The target was a thioredoxin-dependent peroxiredoxin from Methanocella.

Target sequence: MYERIYAAVDTRAPGFSLKDENGREISLDVFRKGKKLVLAFVRGVDDAHTGEQLDYLKDDYERFMLRGADVLAVSDGSISVNKALHDSHKLPFHILSDPDCTVIKAYGLYNQYDKLIGPAVFVLNEAGVILFRYEGKNPSDIVEDEEIIKVLEGDTQSRPGWPEKG

Starting minibinder sequence: MSELYKKAKKLYEEVIKLYKENPSPENFYAYMGIMIALGFYYKNLGVEGADELHLKEGEKLLEAYKEWKKKKAAQ

All structures and binding outcomes described here were predicted by computation, and none was measured in an experiment.

The first design carried Asp51Glu, in helix 3 of the binder, where the aspartate made no lasting contact with the target. In this model, the mutation appeared to leave the binder no better or worse at binding than its parent, the starting sequence. The glutamate kept the charge and added one methylene group, but it found no partner either. The parent was retained.

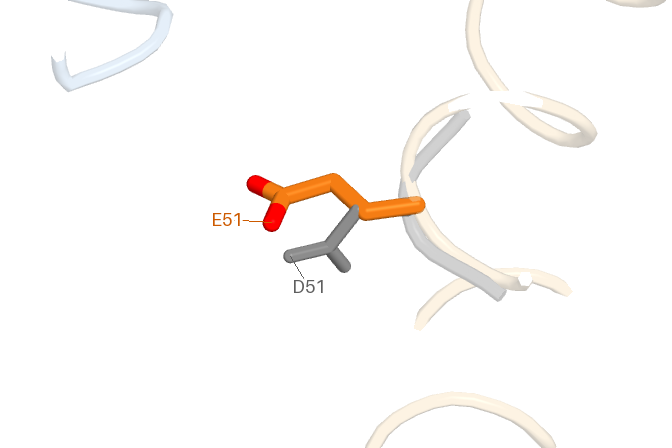
Close-up of Asp51Glu, with the old side chain gray and the new one orange; target residues, blue in these views, are too distant to be drawn here. Here and below, any dashes link polar atoms that lie close in one sampled model; the description keeps to bonds found in a majority of the models.

Phe28Leu altered a residue in binder helix 2 that rested against Glu62, in a helix of the target. As predicted, the change amounted to a loss for binding. Leucine still lay against Glu62, but it presumably covered that side chain less well than a broad, flat ring. The parent was kept.

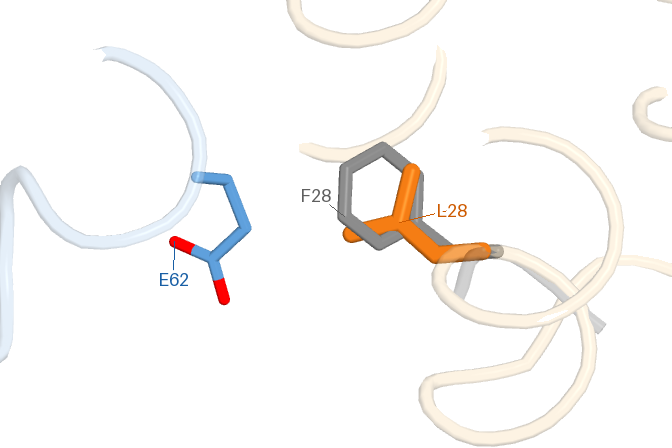
Phe28Leu beside target Glu62, with the old binder laid onto the new pose.

Glu59Tyr replaced a helix 3 residue that packed against target Leu66 and formed a salt bridge with target Arg67. The binder bearing this mutation was predicted to hold the target far less well than the parent. No reliable binding arrangement emerged, so new contacts could not be assigned. Exchanging a flexible acid for a bulky, neutral ring removed the charge pairing, a plausible cause, and the design was discarded.

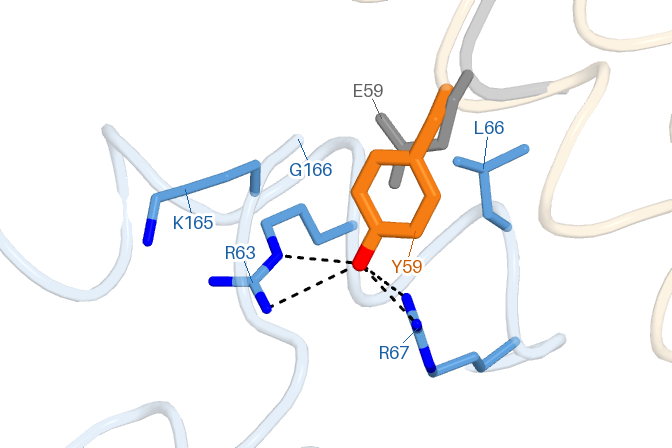
Glu59Tyr with target Arg63, Leu66, Arg67, Lys165 and Gly166.

Phe28Ile returned to the binder ring that lay against target Glu62. Given this mutation, the model expected diminished binding. Isoleucine only grazed Glu62, and new packing of binder Tyr29 on target Tyr61 and binder Met32 on target Met65 did not compensate. Together with the leucine result, this suggested that the site preferred an aromatic face to a smaller aliphatic group. Phe28 stayed.

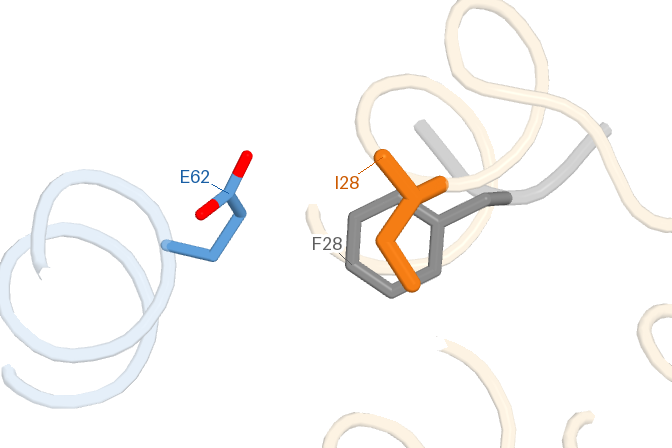
Phe28Ile beside target Glu62.

Glu59Thr put a short, neutral side chain in place of the glutamate that touched target Leu66 and paired with Arg67. Introducing it gave looser predicted binding. Threonine scarcely reached Leu66 and made no salt bridge, while binder His54 also lost its packing on Leu66. Both replacements at position 59 were thus consistent with a need for glutamate's combination of reach and charge in this parent, which was retained.

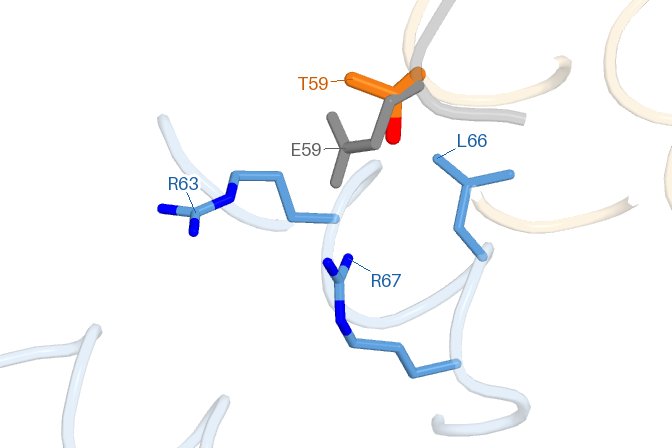
Glu59Thr with target Arg63, Leu66 and Arg67.

Tyr65Trp enlarged an aromatic residue in binder helix 3 that only brushed target Glu62. Against the parent, this design likely won on binding, according to the model. The binder shifted on the target, yet tryptophan touched Glu62 just as lightly, so the contacts did not explain the gain. This design became the parent.

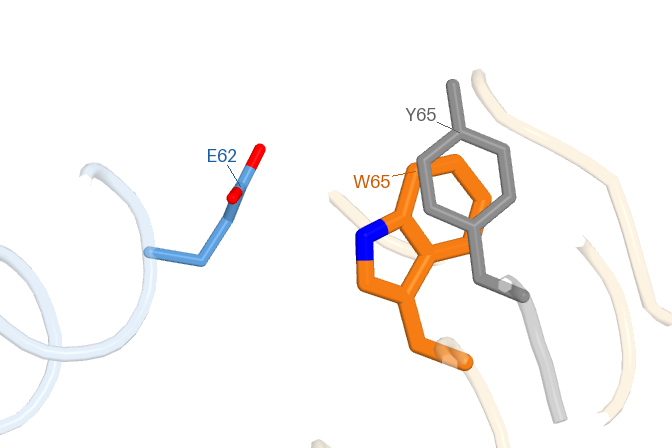
Tyr65Trp in the binder, beside target Glu62.

Leu55Lys introduced a positive charge in helix 3, where leucine had nestled against target Leu66, Arg67 and Glu153. In this model, the mutation appeared to leave the binder far worse at binding, and no dependable pose was found. Although Glu153 offered a possible partner, lysine would have brought its charge close to both the hydrophobic Leu66 and the positive Arg67. That mismatch may have been responsible, and Leu55 was kept.

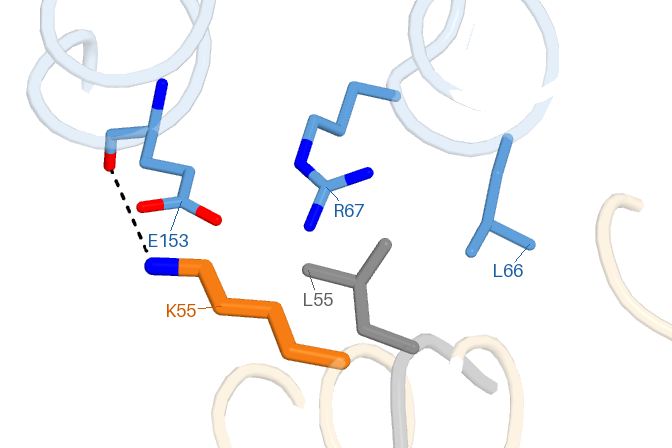
Leu55Lys with target Leu66, Arg67 and Glu153.

Gly58Ala added a methyl group to helix 3 at a point of slight contact with target Leu66. The prediction was a loss for binding. Alanine packed against Leu66, but the binder moved. Its Met35 and Ile36 gained contact with Leu66, and its Met32 with target Glu62, whereas its His54 and Leu55 lost their packing on Leu66 and its Tyr29 parted from target Met65. Glycine had probably left room for Leu66 to settle among the neighboring side chains. The parent stood.

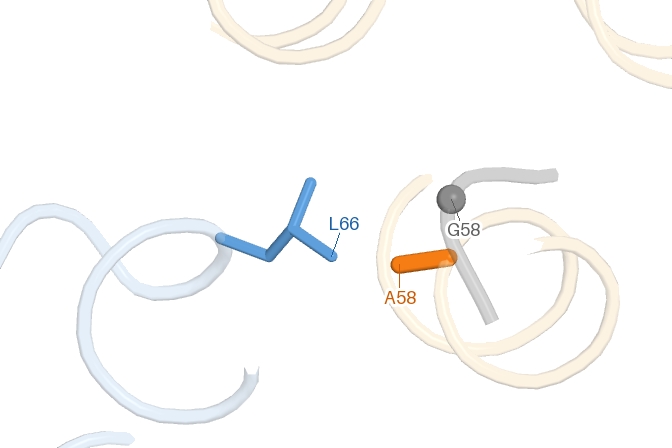
Gly58Ala beside target Leu66.

Asp51Glu was then tried in the Trp65 parent, where the aspartate formed a salt bridge with target Arg159. The binder bearing the mutation was expected to hold the target about as well as the parent. Glutamate gave up the salt bridge and merely skimmed target Thr156, which suggested that this ion pair contributed little. The mutation was not carried forward.

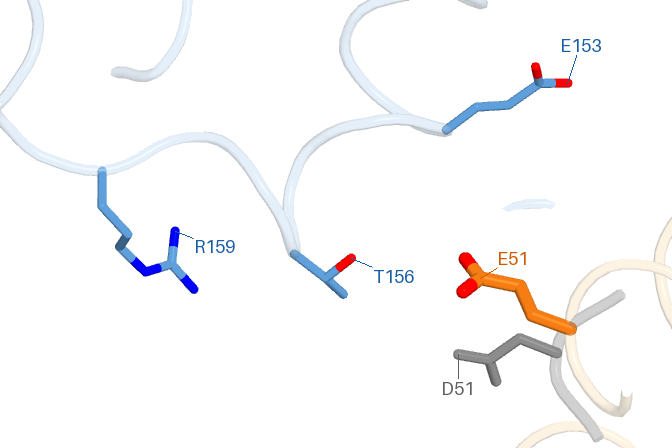
Asp51Glu with target Glu153, Thr156 and Arg159.

The next design combined Phe40Leu and Glu59Tyr. Phe40, in binder helix 2, had rested on Trp162 in a target loop, while Glu59 had its contacts with target Leu66 and Arg67. Given both mutations, the model expected greatly diminished binding. In a shifted pose, Leu40 had no lasting contact and binder Tyr29 lost its packing on target Met65. Tyr59 lay against Leu66 and Arg67 and hydrogen-bonded to the latter, but could not form a salt bridge. Its earlier result made it a suspect, although the effect of Phe40Leu was not isolated. Neither mutation was kept.

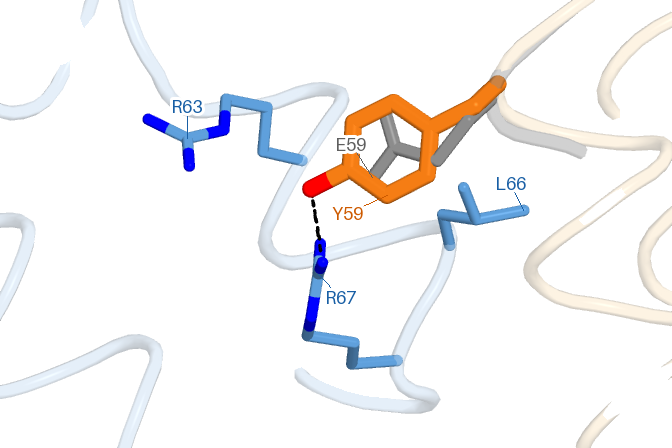
Glu59Tyr, one of the two mutations, with target Arg63, Leu66 and Arg67.

His54Trp and Trp65Ile were made together in helix 3. His54 had packed against target Leu66 and hydrogen-bonded to its backbone, whereas Trp65 had only grazed target Glu62. Introducing the pair gave much looser predicted binding, with no trustworthy placement of the binder. The larger ring at position 54 may have disrupted the backbone hydrogen bond, but the two mutations could not be judged separately. The parent was unchanged.

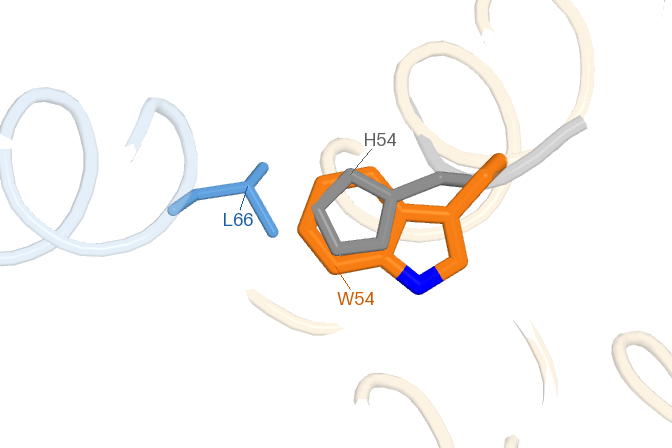
His54Trp, one of the two mutations, beside target Leu66.

Phe40Trp enlarged the binder ring that lay on target Trp162. Against the parent, it likely tied on predicted binding. The new tryptophan made no persistent contact with the target, which implied that packing between position 40 and Trp162 was dispensable. Phe40 was retained.

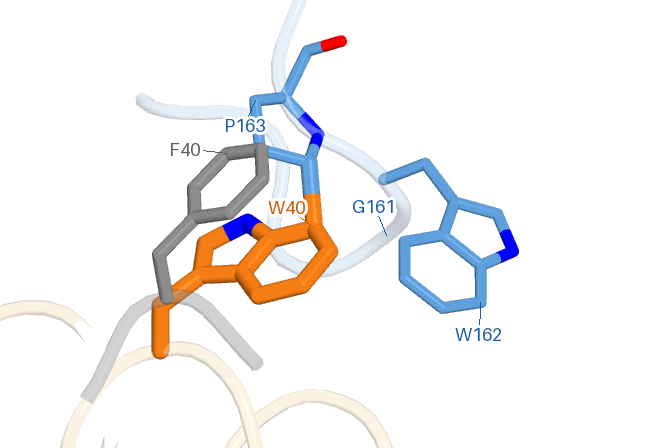
Phe40Trp with target Gly161, Trp162 and Pro163.

Gly33Arg placed a long, positive side chain in helix 2, where glycine had made no regular contact with the target. In this model, the mutation appeared to leave the binder better at binding. Arginine hydrogen-bonded to target Tyr61 and formed a salt bridge with Asp70, in a target strand, despite the like charge of target Lys35 nearby. As the binder shifted, its Tyr29 gained packing on target Tyr61 and Pro92, and its Met32 on target Met65. Helix 3 gave up the His54 hydrogen bond to Leu66 and the contacts of Leu55 and Glu59 with Arg67. The stronger anchoring of helix 2 apparently outweighed these losses, and this design became the parent.

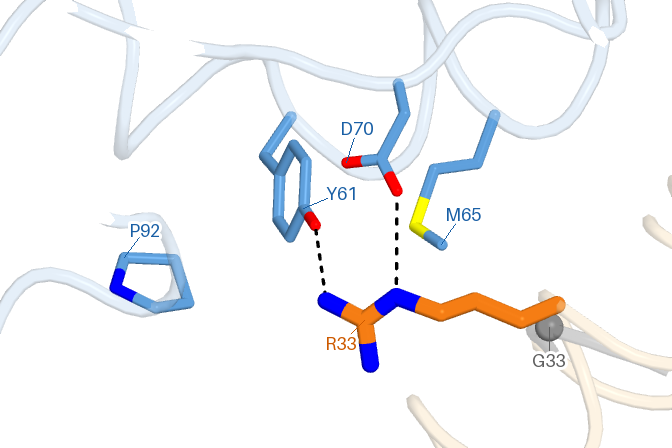
Gly33Arg with target Tyr61, Met65, Asp70 and Pro92, with the old binder laid onto the new pose.

His54Phe changed a binder residue that still packed against target Leu66 and now hydrogen-bonded to the backbone of target Met65. The model saw this as a loss for binding. Phenylalanine preserved the packing, but its ring had no nitrogen with which to make the hydrogen bond. The position therefore seemed to need a compact polar ring, and His54 was kept.

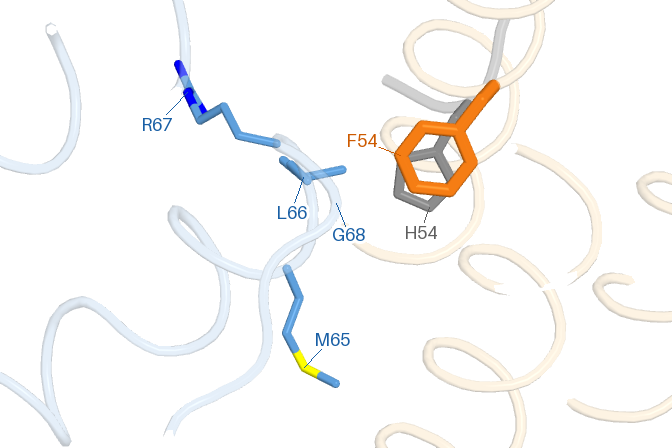
His54Phe with target Met65, Leu66, Arg67 and Gly68.

Ala37Val was paired with Trp65Tyr, which restored the starting residue at that position. Ala37, in binder helix 2, had just reached Gly34 in a target loop, and Trp65 by now packed against target Glu62. The binder bearing both mutations was predicted to hold the target better than the parent. Val37 lightly touched target Lys33, Gly34 and Lys35, while Tyr65 only brushed Glu62. Binder Lys43 lost both a salt bridge to target Glu126 and an unfavorable approach to target Lys36. Valine may have fitted the loop better, but neither mutation could be credited alone. Both were carried forward.

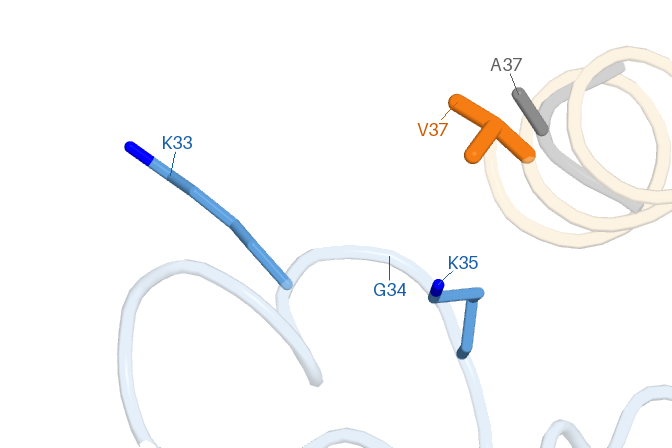
Ala37Val, one of the two mutations, with target Lys33, Gly34 and Lys35.

This design was the best overall, with the sequence: MSELYKKAKKLYEEVIKLYKENPSPENFYAYMRIMIVLGFYYKNLGVEGADELHLKEGEKLLEAYKEWKKKKAAQ

It differed from the start only by Gly33Arg and Ala37Val, yet it was predicted to bind far better, through a confidently modelled interface.

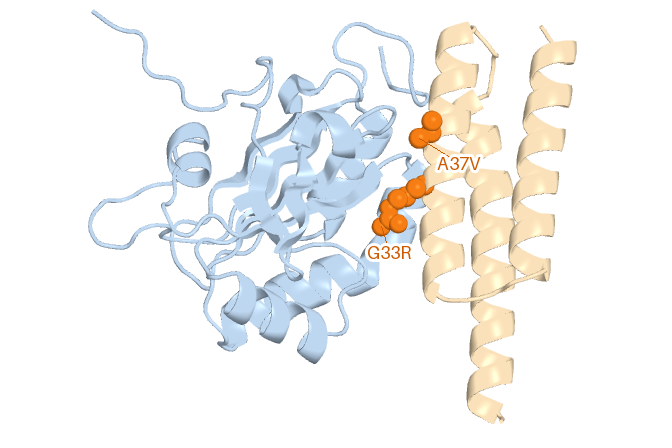
The final complex, with the target pale blue, the binder pale orange and the side chains that differ from the start shown as orange spheres.

Taken together, the predictions favored a binder that enclosed target Met65 and Leu66 with nonpolar side chains, here Met32, Ile36 and Leu55, while Gly58 left room for the fit. Around target Glu62 they favored an aromatic ring at binder position 28, alongside Leu62 and the hydrogen-bonding Tyr29. They also favored arginine at position 33 to reach target Tyr61 and Asp70, and histidine at 54 to combine packing with a backbone hydrogen bond. Glutamate was preferred at 59, although its salt bridge was absent from the final pose, and valine at 37 was favored in company with Tyr65. Binder positions 51 and 40 tolerated conservative changes to glutamate and tryptophan, respectively. The changes to avoid, on these predictions, were smaller aliphatic residues at 28, a hydrocarbon ring at 54, a positive charge at 55, even a methyl group at 58, and tyrosine or threonine at 59.